# Reading an Antibody Interface on a DUF806 Family Protein

The binder covers a face of the target built from two helices and the loop that follows the first of them. The target is a DUF806 family protein, and the binder is an antibody Fv with a heavy and a light chain. Both the structures and the outcomes here come from computation; nobody has measured how tightly any of these designs binds.

Target sequence: MTPAAKIVGLLCSNADQLVGLKADNICAYKIDNENVDDQDVILVVSEDSAGEQEYGNDDVISILRRITIQFYYPLNYKGDMALTEKAVKAFLLARNIRCYVDAGHIMSPDSQNIIQTLKFNYREREE

Starting design, heavy then light: VH: EVQLVQSGAEVKKPGASVKVSCKASGFAFIYSRIHWVRQRPGQGLEWIGWIDAEDGETMFDPKFQGKARITVDASISTAYLELSRLRSDDTAVYYCSREGGEYWGQGTLVTVSS VL: AVVMTQTPLSLPVTLGQPASISCKSSQSLSDEDLPAYLNWFQQRPGQSPKRLIYLVRRRSSGVPDRFSGSGSGTDFTLKISRVEAEDLGVYYCWQNSGNPYTFGQGTKLEIK

The predicted pose of the binder on its target:
């Protein structure tokens, strides 16, 4: 199971523990769900390069996995962006998935949507 | 359809142990935390603890630490509550529940009597 | 541990009239950076609990809109705009903001 699939699975399965998110709007790698509601925030989860590896007896025994979550807010979004993002951070932190970058809100040059980017890491044992 | 199906009623003597099961279906078990809740006759709900189905991490209300043990067998999507050194005041219905309480098992009556 | 205090413990009602149940926490359920994880459950006689409300004000799927939740900080309220016979039973608040998670004592909703 890829890191992105794990994060999407966690968030989709627990959408009612998150603020303002619909399971159908949480996607891996690209927006490809036919049931996406474009009047609400959309999350796209992707993978970054793996980080630090730990070795035992010349074998990798754990890997620092890195993922990116991009939040695409619709025009005239009326939800609480900060609260939604804080709930995602807190939910993932409770599972030892830590936010290490909060890029802030920017306007997409193409679509005029507000985009937020959060980056997370977690350690995965290979055994 | 999401279901949590619990094992049947148990009758135990004081000092014994009991293990109640909660079999899940219709959702991705590995992504969930499973809670156990006690309800003594005529009383309110009491939270016992949760287990994370992925890594087996647990959390307990302090009054159940050392009394209750929660485990999972992810291969059969099943959580377990084990109670030790049973006393008559452990007589209760025991419920399992998913994550935020959106789904509940049917309850398991555990009766402790001499 | 966070203590959840419900009032009243018994609430006699007339069908078709509103009902209101209070739940107070011994400390804030929302830190400045986090939402309040306050939930309401209904338990009819002989049945398992059923979640009505989560995140203070969100109705669970299939819950009628006569049920509403409100509140913040330490003070939370469940309201039923028009009580129906099927609403009779015991109502519990529950916080899953901080471990250990805790229930209120319950409020029994019953006919006058």
């Amino acid at each position: 199971m890829t890191p992105a699939a794990k994060i999407v699975g966690l968030l989709c399965s627990n959408a009612d523990q998150l603020v303002g998110l619909k399971a159908d709007n949480i996607c891996a790698y690209k927006i490809d769900n036919e049931n996406v509601d474009d009047q609400d925030v959309i999350l796209v989860v992707s993978e970054d390069s793996a980080g630090e590896q730990e070795y035992g007896n010349d074998d990798v025994i754990s890997i620092l996995r890195r993922i990116t979550i991009q939040f695409y807010y619709p025009l005239n979004y009326k939800g609480d962006m900060a609260l939604t993002e804080k709930a995602v951070k807190a939910f993932l932190l409770a599972r030892n998935i830590r936010c290490y970058v909060d890029a802030g809100h920017i306007m997409s040059p193409d679509s005029q949507n507000i985009i937020q980017t959060l980056k997370f890491n977690y350690r995965e044992r290979e055994e | 359809e999401v279901q949590l199906v619990q094992s049947g009623a148990e009758v135990k003597k004081p000092g014994a142990s009991v293990k109640v099961s909660c079999k899940a279906s219709g959702f991705a078990f590995i992504y969930s935390r499973i809670h156990w809740v006690r309800q003594r006759p005529g009383q309110g709900l009491e939270w016992i603890g949760w287990i994370d189905a992925e890594d087996g991490e647990t959390m307990f209300d302090p009054k159940f630490q050392g009394k209750a043990r929660i485990t999972v067998d992810a291969s059969i999507s099943t959580a377990y509550l084990e109670l030790s050194r049973l006393r008559s005041d452990d007589t209760a219905v025991y419920y399992c529940s998913r994550e935020g309480g959106e789904y509940w098992g049917q309850g398991t009556l555990v009766t402790v009597s001499s | 541990a966070v203590v959840m205090t419900q009032t009243p413990l018994s609430l006699p009602v007339t069908l078709g009239q509103p009902a209101s149940i209070s739940c107070k926490s011994s400390q804030s359920l929302s830190d400045e950076d986090l939402p309040a994880y306050l939930n309401w459950f209904q338990q009819r006689p002989g049945q398992s609990p059923k979640r009505l409300i989560y995140l203070v004000r969100r109705r669970s799927s299939g819950v009628p809109d006569r049920f509403s939740g409100s509140g913040s900080g330490t003070d939370f309220t469940l309201k039923i705009s028009r009580v129906e016979a099927e609403d009779l039973g015991v109502y519990y608040c529950w916080q899953n903001s901080g471990n250990p998670y805790t229930f209120g004592q319950g409020t029994k909703l019953e006919i006058k």

Residues are numbered sequentially along each chain, not by an antibody scheme. At the start, the heavy chain sits mainly over the target's first helix, around Lys6, Gly9, Leu10 and Ser13, and reaches Ala94 and Arg95 on the later helix. The light chain covers the rest of that later helix, around Lys86 and Ala90, and the loop from Asp16 to Val19. The surface is mixed: small nonpolar residues lie beside lysines, an arginine and an aspartate.

Each mutant below is compared with the incumbent, the best design so far. A mutant predicted to bind better becomes the new incumbent; otherwise the incumbent stays.

## Heavy CDR-H3 and CDR-H1, beside the loop and the later helix

What does heavy E102V do at the edge of CDR-H3? In the incumbent, heavy Glu102 sits close to target Asp16, so two negative charges face each other.

Result: the mutant is predicted to bind better and becomes the incumbent. Heavy Val102 now packs against Asp16. The likely reason is that the substitution removes a repulsion between like charges.

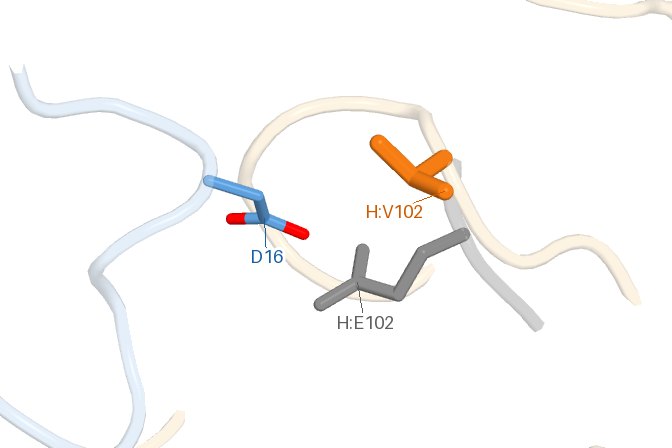
Close-up of heavy E102V beside target Asp16, with the old side chain gray, the new one orange and the target's residues blue. Here and below, any dashes link polar atoms that lie close in one sampled model; the description keeps to bonds found in a majority of the models.

What does heavy R33F do in CDR-H1? The side chain of heavy Arg33 hydrogen-bonds to the backbone of target Ala94. It also packs against Arg95, although the two positive charges are close together.

Result: predicted affinity falls sharply, and the incumbent stays. The model gives no reliable placement for the mutant, so no new contacts can be read. Phenylalanine's side chain cannot form a hydrogen bond, so losing the link to Ala94 probably matters more than relieving the like charges.

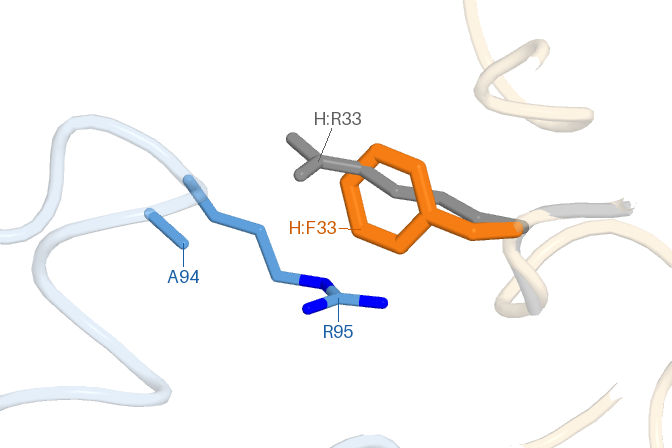
Close-up of heavy R33F laid onto the earlier design's pose, with target Ala94 and Arg95.

## The light framework, CDR-H3 and CDR-H2

How much does the hydroxyl of light Tyr54 contribute? The substitution is Y54F, at a framework position over the target's loop. Tyr54 packs against Asp16 and Gln17, and its side chain hydrogen-bonds to the backbone of Leu18.

Result: predicted affinity is essentially unchanged, so the incumbent is kept. Light Phe54 still packs against Gln17, but the contact with Asp16 and the hydrogen bond are gone. The aromatic ring appears to be enough here, with the hydroxyl adding little.

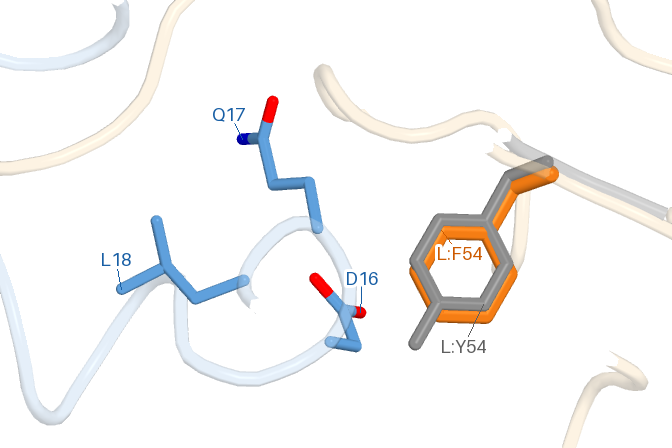
Close-up of light Y54F with target Asp16, Gln17 and Leu18.

Can heavy Gly100, in CDR-H3, give way to a larger, charged residue through G100E? The glycine has only a marginal contact with target Gln17.

Result: the mutant is expected to be a much weaker binder, and the incumbent stands. Its position on the target is not modelled with confidence. Glutamate is far bulkier than glycine and brings a charge; a lack of room is a plausible cause, but the model cannot confirm it.

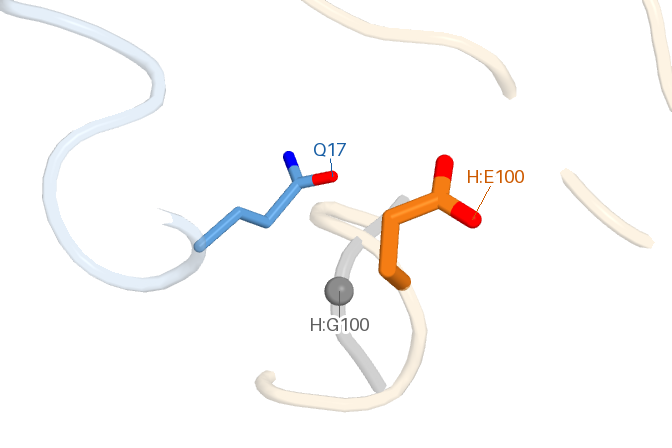
Close-up of heavy G100E laid onto the earlier design's pose, with target Gln17.

What if heavy Glu54, in CDR-H2, keeps its approximate size but loses its charge? The substitution is E54Q, and Glu54 forms a salt bridge with target Lys6.

Result: predicted affinity is lower, and the incumbent remains in place. Heavy Gln54 has only a slight contact with Lys6, and elsewhere heavy Arg98 loses its hydrogen bond to the backbone of Ser13. A neutral side chain cannot form a salt bridge with lysine, which probably accounts for at least part of the drop.

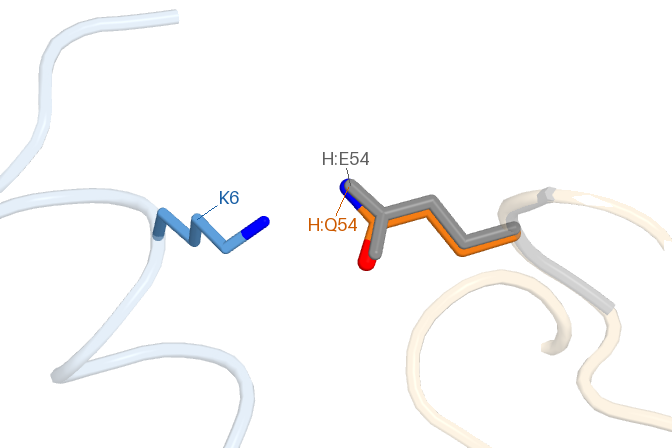
Close-up of heavy E54Q with target Lys6.

## The light CDR-L1 loop over the later helix

How does CDR-L1 respond to D31G + P35R in the light chain? The backbone of light Asp31 hydrogen-bonds to target Lys86, while light Pro35 packs against Lys86 and Ala90.

Result: the pair is predicted to bind far worse, and the incumbent is unchanged. Neither new residue has a contact that can be trusted. Arg35 would add positive charge near Lys86, a possible source of trouble, but the two substitutions came together and their effects cannot be separated.

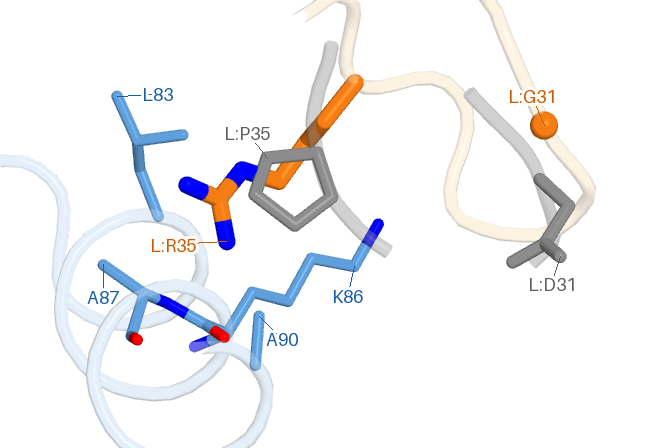
Close-up of light P35R and D31G with target Leu83, Lys86, Ala87 and Ala90.

What does light L34E do to the neighboring position? Light Leu34 packs against target Ala90.

Result: predicted affinity falls, so the incumbent carries on. Light Glu34 makes only a faint contact with Ala90. The lost nonpolar packing accompanies the drop, but the contacts do not show whether it is the cause.

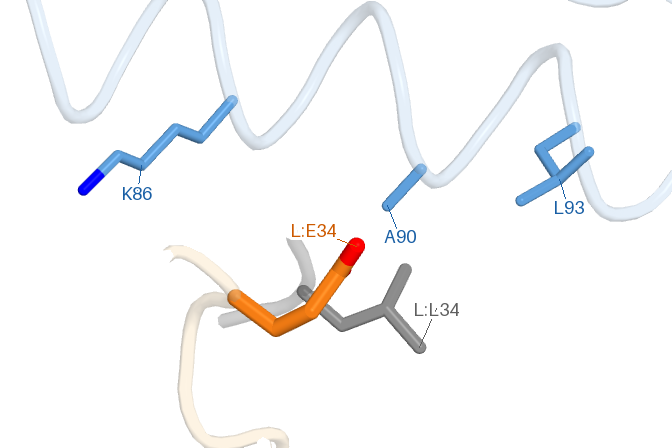
Close-up of light L34E with target Lys86, Ala90 and Leu93.

What happens with D33W + P35D in the light chain? Light Asp33, which forms a salt bridge with target Lys86 in the starting design, has only a weak contact with it in the incumbent. Light Pro35 packs against Lys86 and Ala90.

Result: predicted affinity is about level with the incumbent, which is retained. Light Trp33 packs against Lys89, while light Asp35 makes only a slight contact with Leu83. The new packing may offset what is lost at position 35, though the pair cannot show this directly.

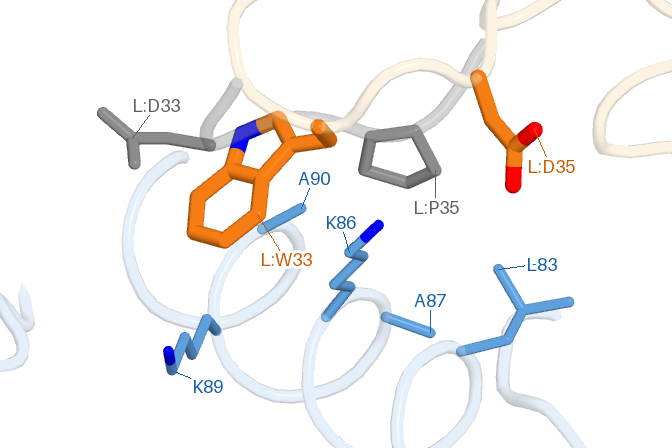
Close-up of light D33W and P35D with target Leu83, Lys86, Ala87, Lys89 and Ala90.

## From the first helix to the later one

What does Y31M + E54R do to the heavy chain's hold on the first helix? Heavy Tyr31 packs against target Met1, Gly9, Leu10 and Ser13, and its backbone hydrogen-bonds to Asn14. Heavy Glu54 has its salt bridge with Lys6.

Result: the mutant is expected to be a far weaker binder, and the incumbent holds. No dependable contacts emerge for either new residue. Arg54 would set a positive charge against Lys6 where a negative one had been, a likely contributor, but the share due to Met31 is unknown.

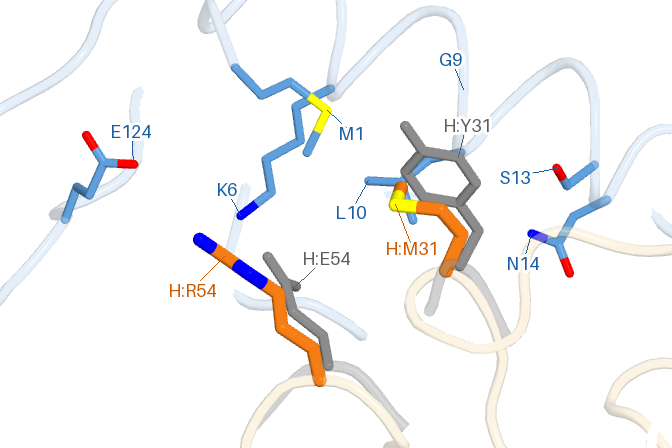
Close-up of heavy Y31M and E54R laid onto the earlier design's pose, with target Met1, Lys6, Gly9, Leu10, Ser13, Asn14 and Glu124.

Is there use for a larger aromatic side chain at light position 37, in CDR-L1? The substitution is Y37W, and light Tyr37 packs against target Ala90.

Result: predicted affinity rises, and this mutant becomes the incumbent. Light Trp37 packs against both Gln17 and Ala90. Its larger aromatic surface probably lets it cover more of the target.

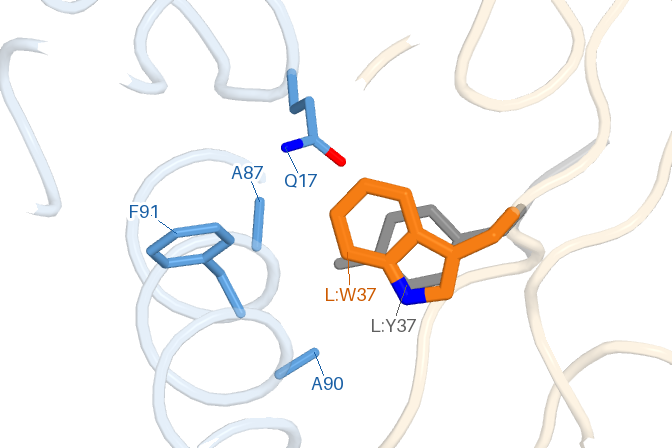
Close-up of light Y37W with target Gln17, Ala87, Ala90 and Phe91.

What follows from heavy Y31F + light L34K? Heavy Tyr31 still has its packing against Met1, Gly9, Leu10 and Ser13 and its backbone hydrogen bond to Asn14. Light Leu34 packs against Ala90.

Result: the double mutant is predicted to bind better and is the new incumbent. Heavy Phe31 packs against Met1, Lys6, Gly9 and Leu10 and keeps the backbone hydrogen bond. Light Lys34 has only slight contact with Lys86 and Ala90. Nearby, light Pro35 and Trp37 gain packing on Ala87, while Pro35 loses Ala90 and the backbone of light Glu32 loses a hydrogen bond to Lys86. The gain belongs to the pair, and the contacts do not reveal how it divides.

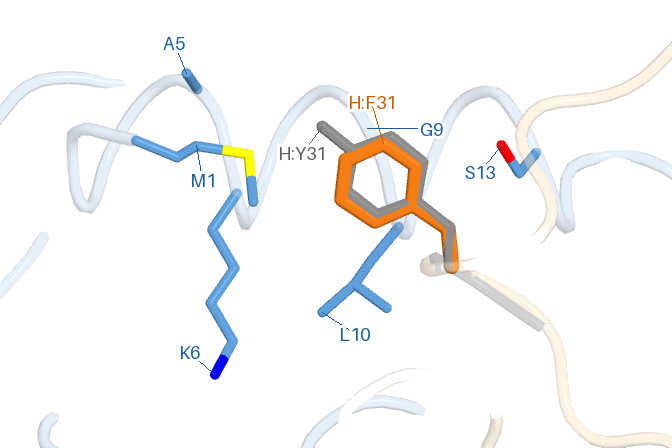
Close-up of heavy Y31F with target Met1, Ala5, Lys6, Gly9, Leu10 and Ser13.

How does the interface take heavy G100R + light P35L? Heavy Gly100 has its marginal contact with Gln17, and light Pro35 packs against Lys86 and Ala87.

Result: predicted affinity drops steeply, and the incumbent stays. Yet heavy Arg100 hydrogen-bonds to Gln17 and packs against it, heavy Glu99 gains packing on Asn14, and light Leu35 still packs against Lys86 and Ala87. The only listed loss is light Trp37's packing on Ala87. These contacts do not explain so large a fall, and the pair leaves the responsibility open.

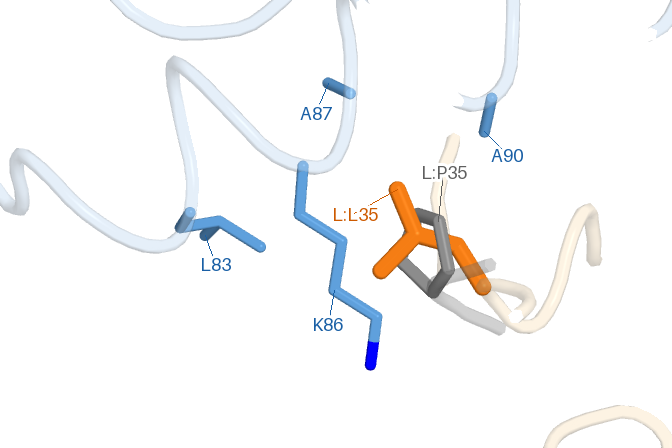
Close-up of light P35L with target Leu83, Lys86, Ala87 and Ala90.

## Heavy-chain anchors and residues set back from the target

What does the charge on heavy Glu99, in CDR-H3, contribute? The substitution is E99Q. Glu99 forms a salt bridge with target Arg95, and it also hydrogen-bonds to Gln17 and packs against it.

Result: the mutant is predicted to bind much worse, so the incumbent is kept. The model does not settle on a trustworthy arrangement. Glutamine is similar in size but neutral, so the lost salt bridge is the likeliest reason.

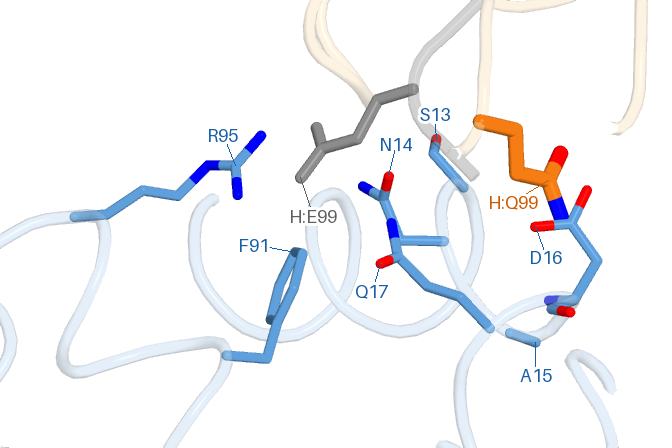
Close-up of heavy E99Q laid onto the earlier design's pose, with target Ser13, Asn14, Ala15, Asp16, Gln17, Phe91 and Arg95.

Does heavy I34L matter, given that Ile34 in CDR-H1 has no steady contact with the target?

Result: predicted affinity barely moves, and the incumbent remains. Heavy Leu34 has no steady target contact either. Both side chains are nonpolar and similar in size, which fits the lack of change.

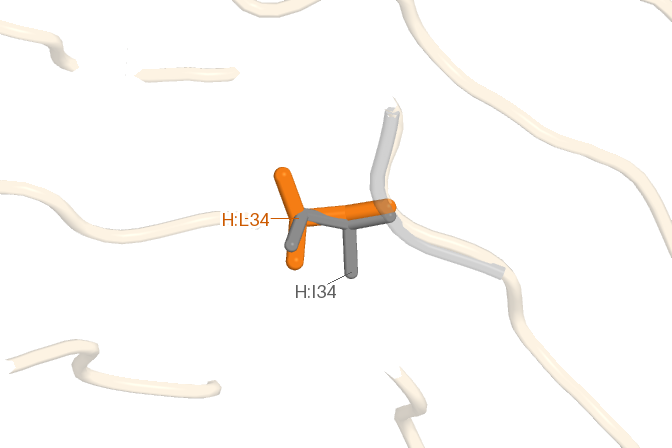
Close-up of heavy I34L, where no target residue is close enough to be drawn.

What about light S30D, which adds a negative charge in CDR-L1? Light Ser30 has no steady contact with the target.

Result: predicted affinity is about the same, and the incumbent is not replaced. Light Asp30 also lacks a steady contact, so its charge probably has little to act on.

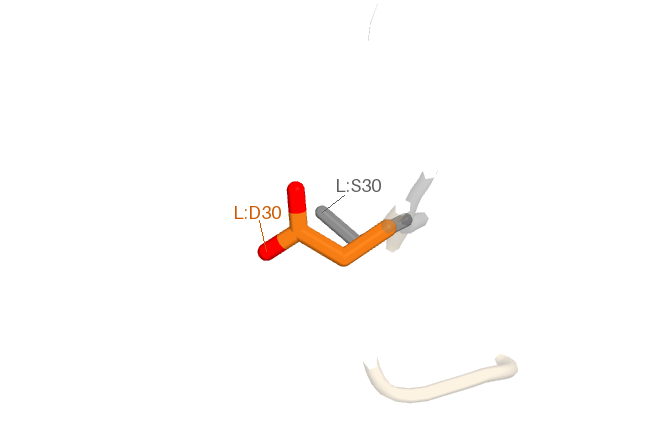
Close-up of light S30D, where no target residue is close enough to be drawn.

Can a polar side chain stand in for heavy Phe31? The substitution is F31Q. Phe31 packs against Met1, Lys6, Gly9 and Leu10, and its backbone hydrogen-bonds to Asn14.

Result: predicted affinity is far lower, and the incumbent stands. Heavy Gln31 packs only against Gly9, and the backbone hydrogen bond is gone. Heavy Glu99 also loses its hydrogen bond to Gln17 and its packing there. Glutamine has no aromatic ring to cover this partly nonpolar patch, which probably explains much of the loss.

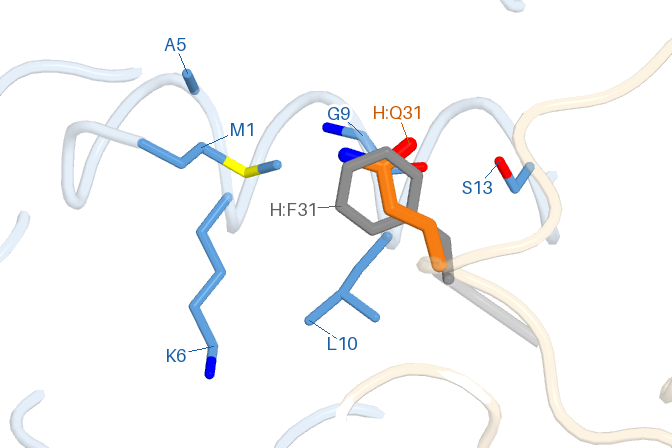
Close-up of heavy F31Q with target Met1, Ala5, Lys6, Gly9, Leu10 and Ser13.

What does heavy R98I do in CDR-H3? The side chain of heavy Arg98 hydrogen-bonds to the backbone of target Ser13.

Result: the mutant is expected to be a much weaker binder, and the incumbent is unchanged. No firm contact is modelled for Ile98. Isoleucine's side chain cannot hydrogen-bond, so the missing link to Ser13 is a reasonable explanation.

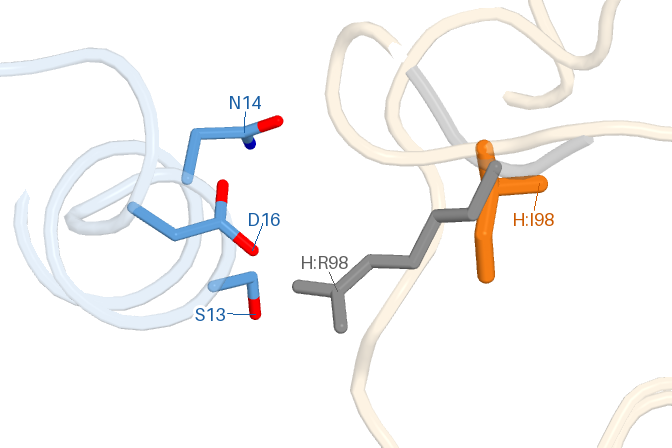
Close-up of heavy R98I laid onto the earlier design's pose, with target Ser13, Asn14 and Asp16.

## The whole interface

The overall best is the incumbent that carries heavy Y31F + E102V and light L34K + Y37W. Its predicted affinity is far higher than that of the starting design, and its modelled interface is confident.

Final design, heavy then light: VH: EVQLVQSGAEVKKPGASVKVSCKASGFAFIFSRIHWVRQRPGQGLEWIGWIDAEDGETMFDPKFQGKARITVDASISTAYLELSRLRSDDTAVYYCSREGGVYWGQGTLVTVSS VL: AVVMTQTPLSLPVTLGQPASISCKSSQSLSDEDKPAWLNWFQQRPGQSPKRLIYLVRRRSSGVPDRFSGSGSGTDFTLKISRVEAEDLGVYYCWQNSGNPYTFGQGTKLEIK

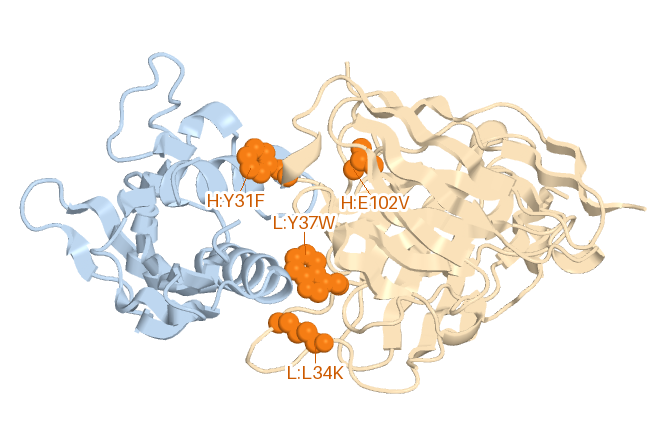
The whole final complex, with the target pale blue, the binder pale orange and the side chains that differ from the start shown as orange spheres.

## What this target wants from a binder

On the first helix, the predictions favor an aromatic side chain at heavy position 31, over Met1, Lys6, Gly9 and Leu10. Tyrosine and phenylalanine both appear in incumbents, while glutamine costs a great deal; methionine fails only alongside another substitution. Beside it, heavy position 54 favors a negative charge for Lys6. Neutral glutamine is predicted to be worse, and arginine appears only in a pair that fares far worse.

Three more heavy-chain positions look like anchors: Arg33 for the backbone of Ala94, Glu99 for Arg95 and Gln17, and Arg98 for the backbone of Ser13. The one replacement tried at each is predicted to be very costly. Position 100 seems best left as glycine: glutamate alone does badly, and arginine does so within a pair. Near Asp16, the predictions favor a small nonpolar residue at heavy position 102 over a negative charge.

In the light chain, position 37 favors a large aromatic side chain, with tryptophan ahead of tyrosine against Ala90 and its neighbors. Position 54 needs its ring more than its hydroxyl. Position 34 is less clear: glutamate is predicted to be worse than leucine, while lysine is known only from a successful pair. Position 35 was changed only in pairs, so keeping proline is the cautious choice, not a proven need.

The broad pattern is to match charges at Lys6 and Arg95, avoid a negative charge beside Asp16, keep aromatic rings over the nonpolar patches, and leave the glycine in CDR-H3 alone. Substitutions at heavy position 34 and light position 30, which lack steady target contacts, are predicted to change little.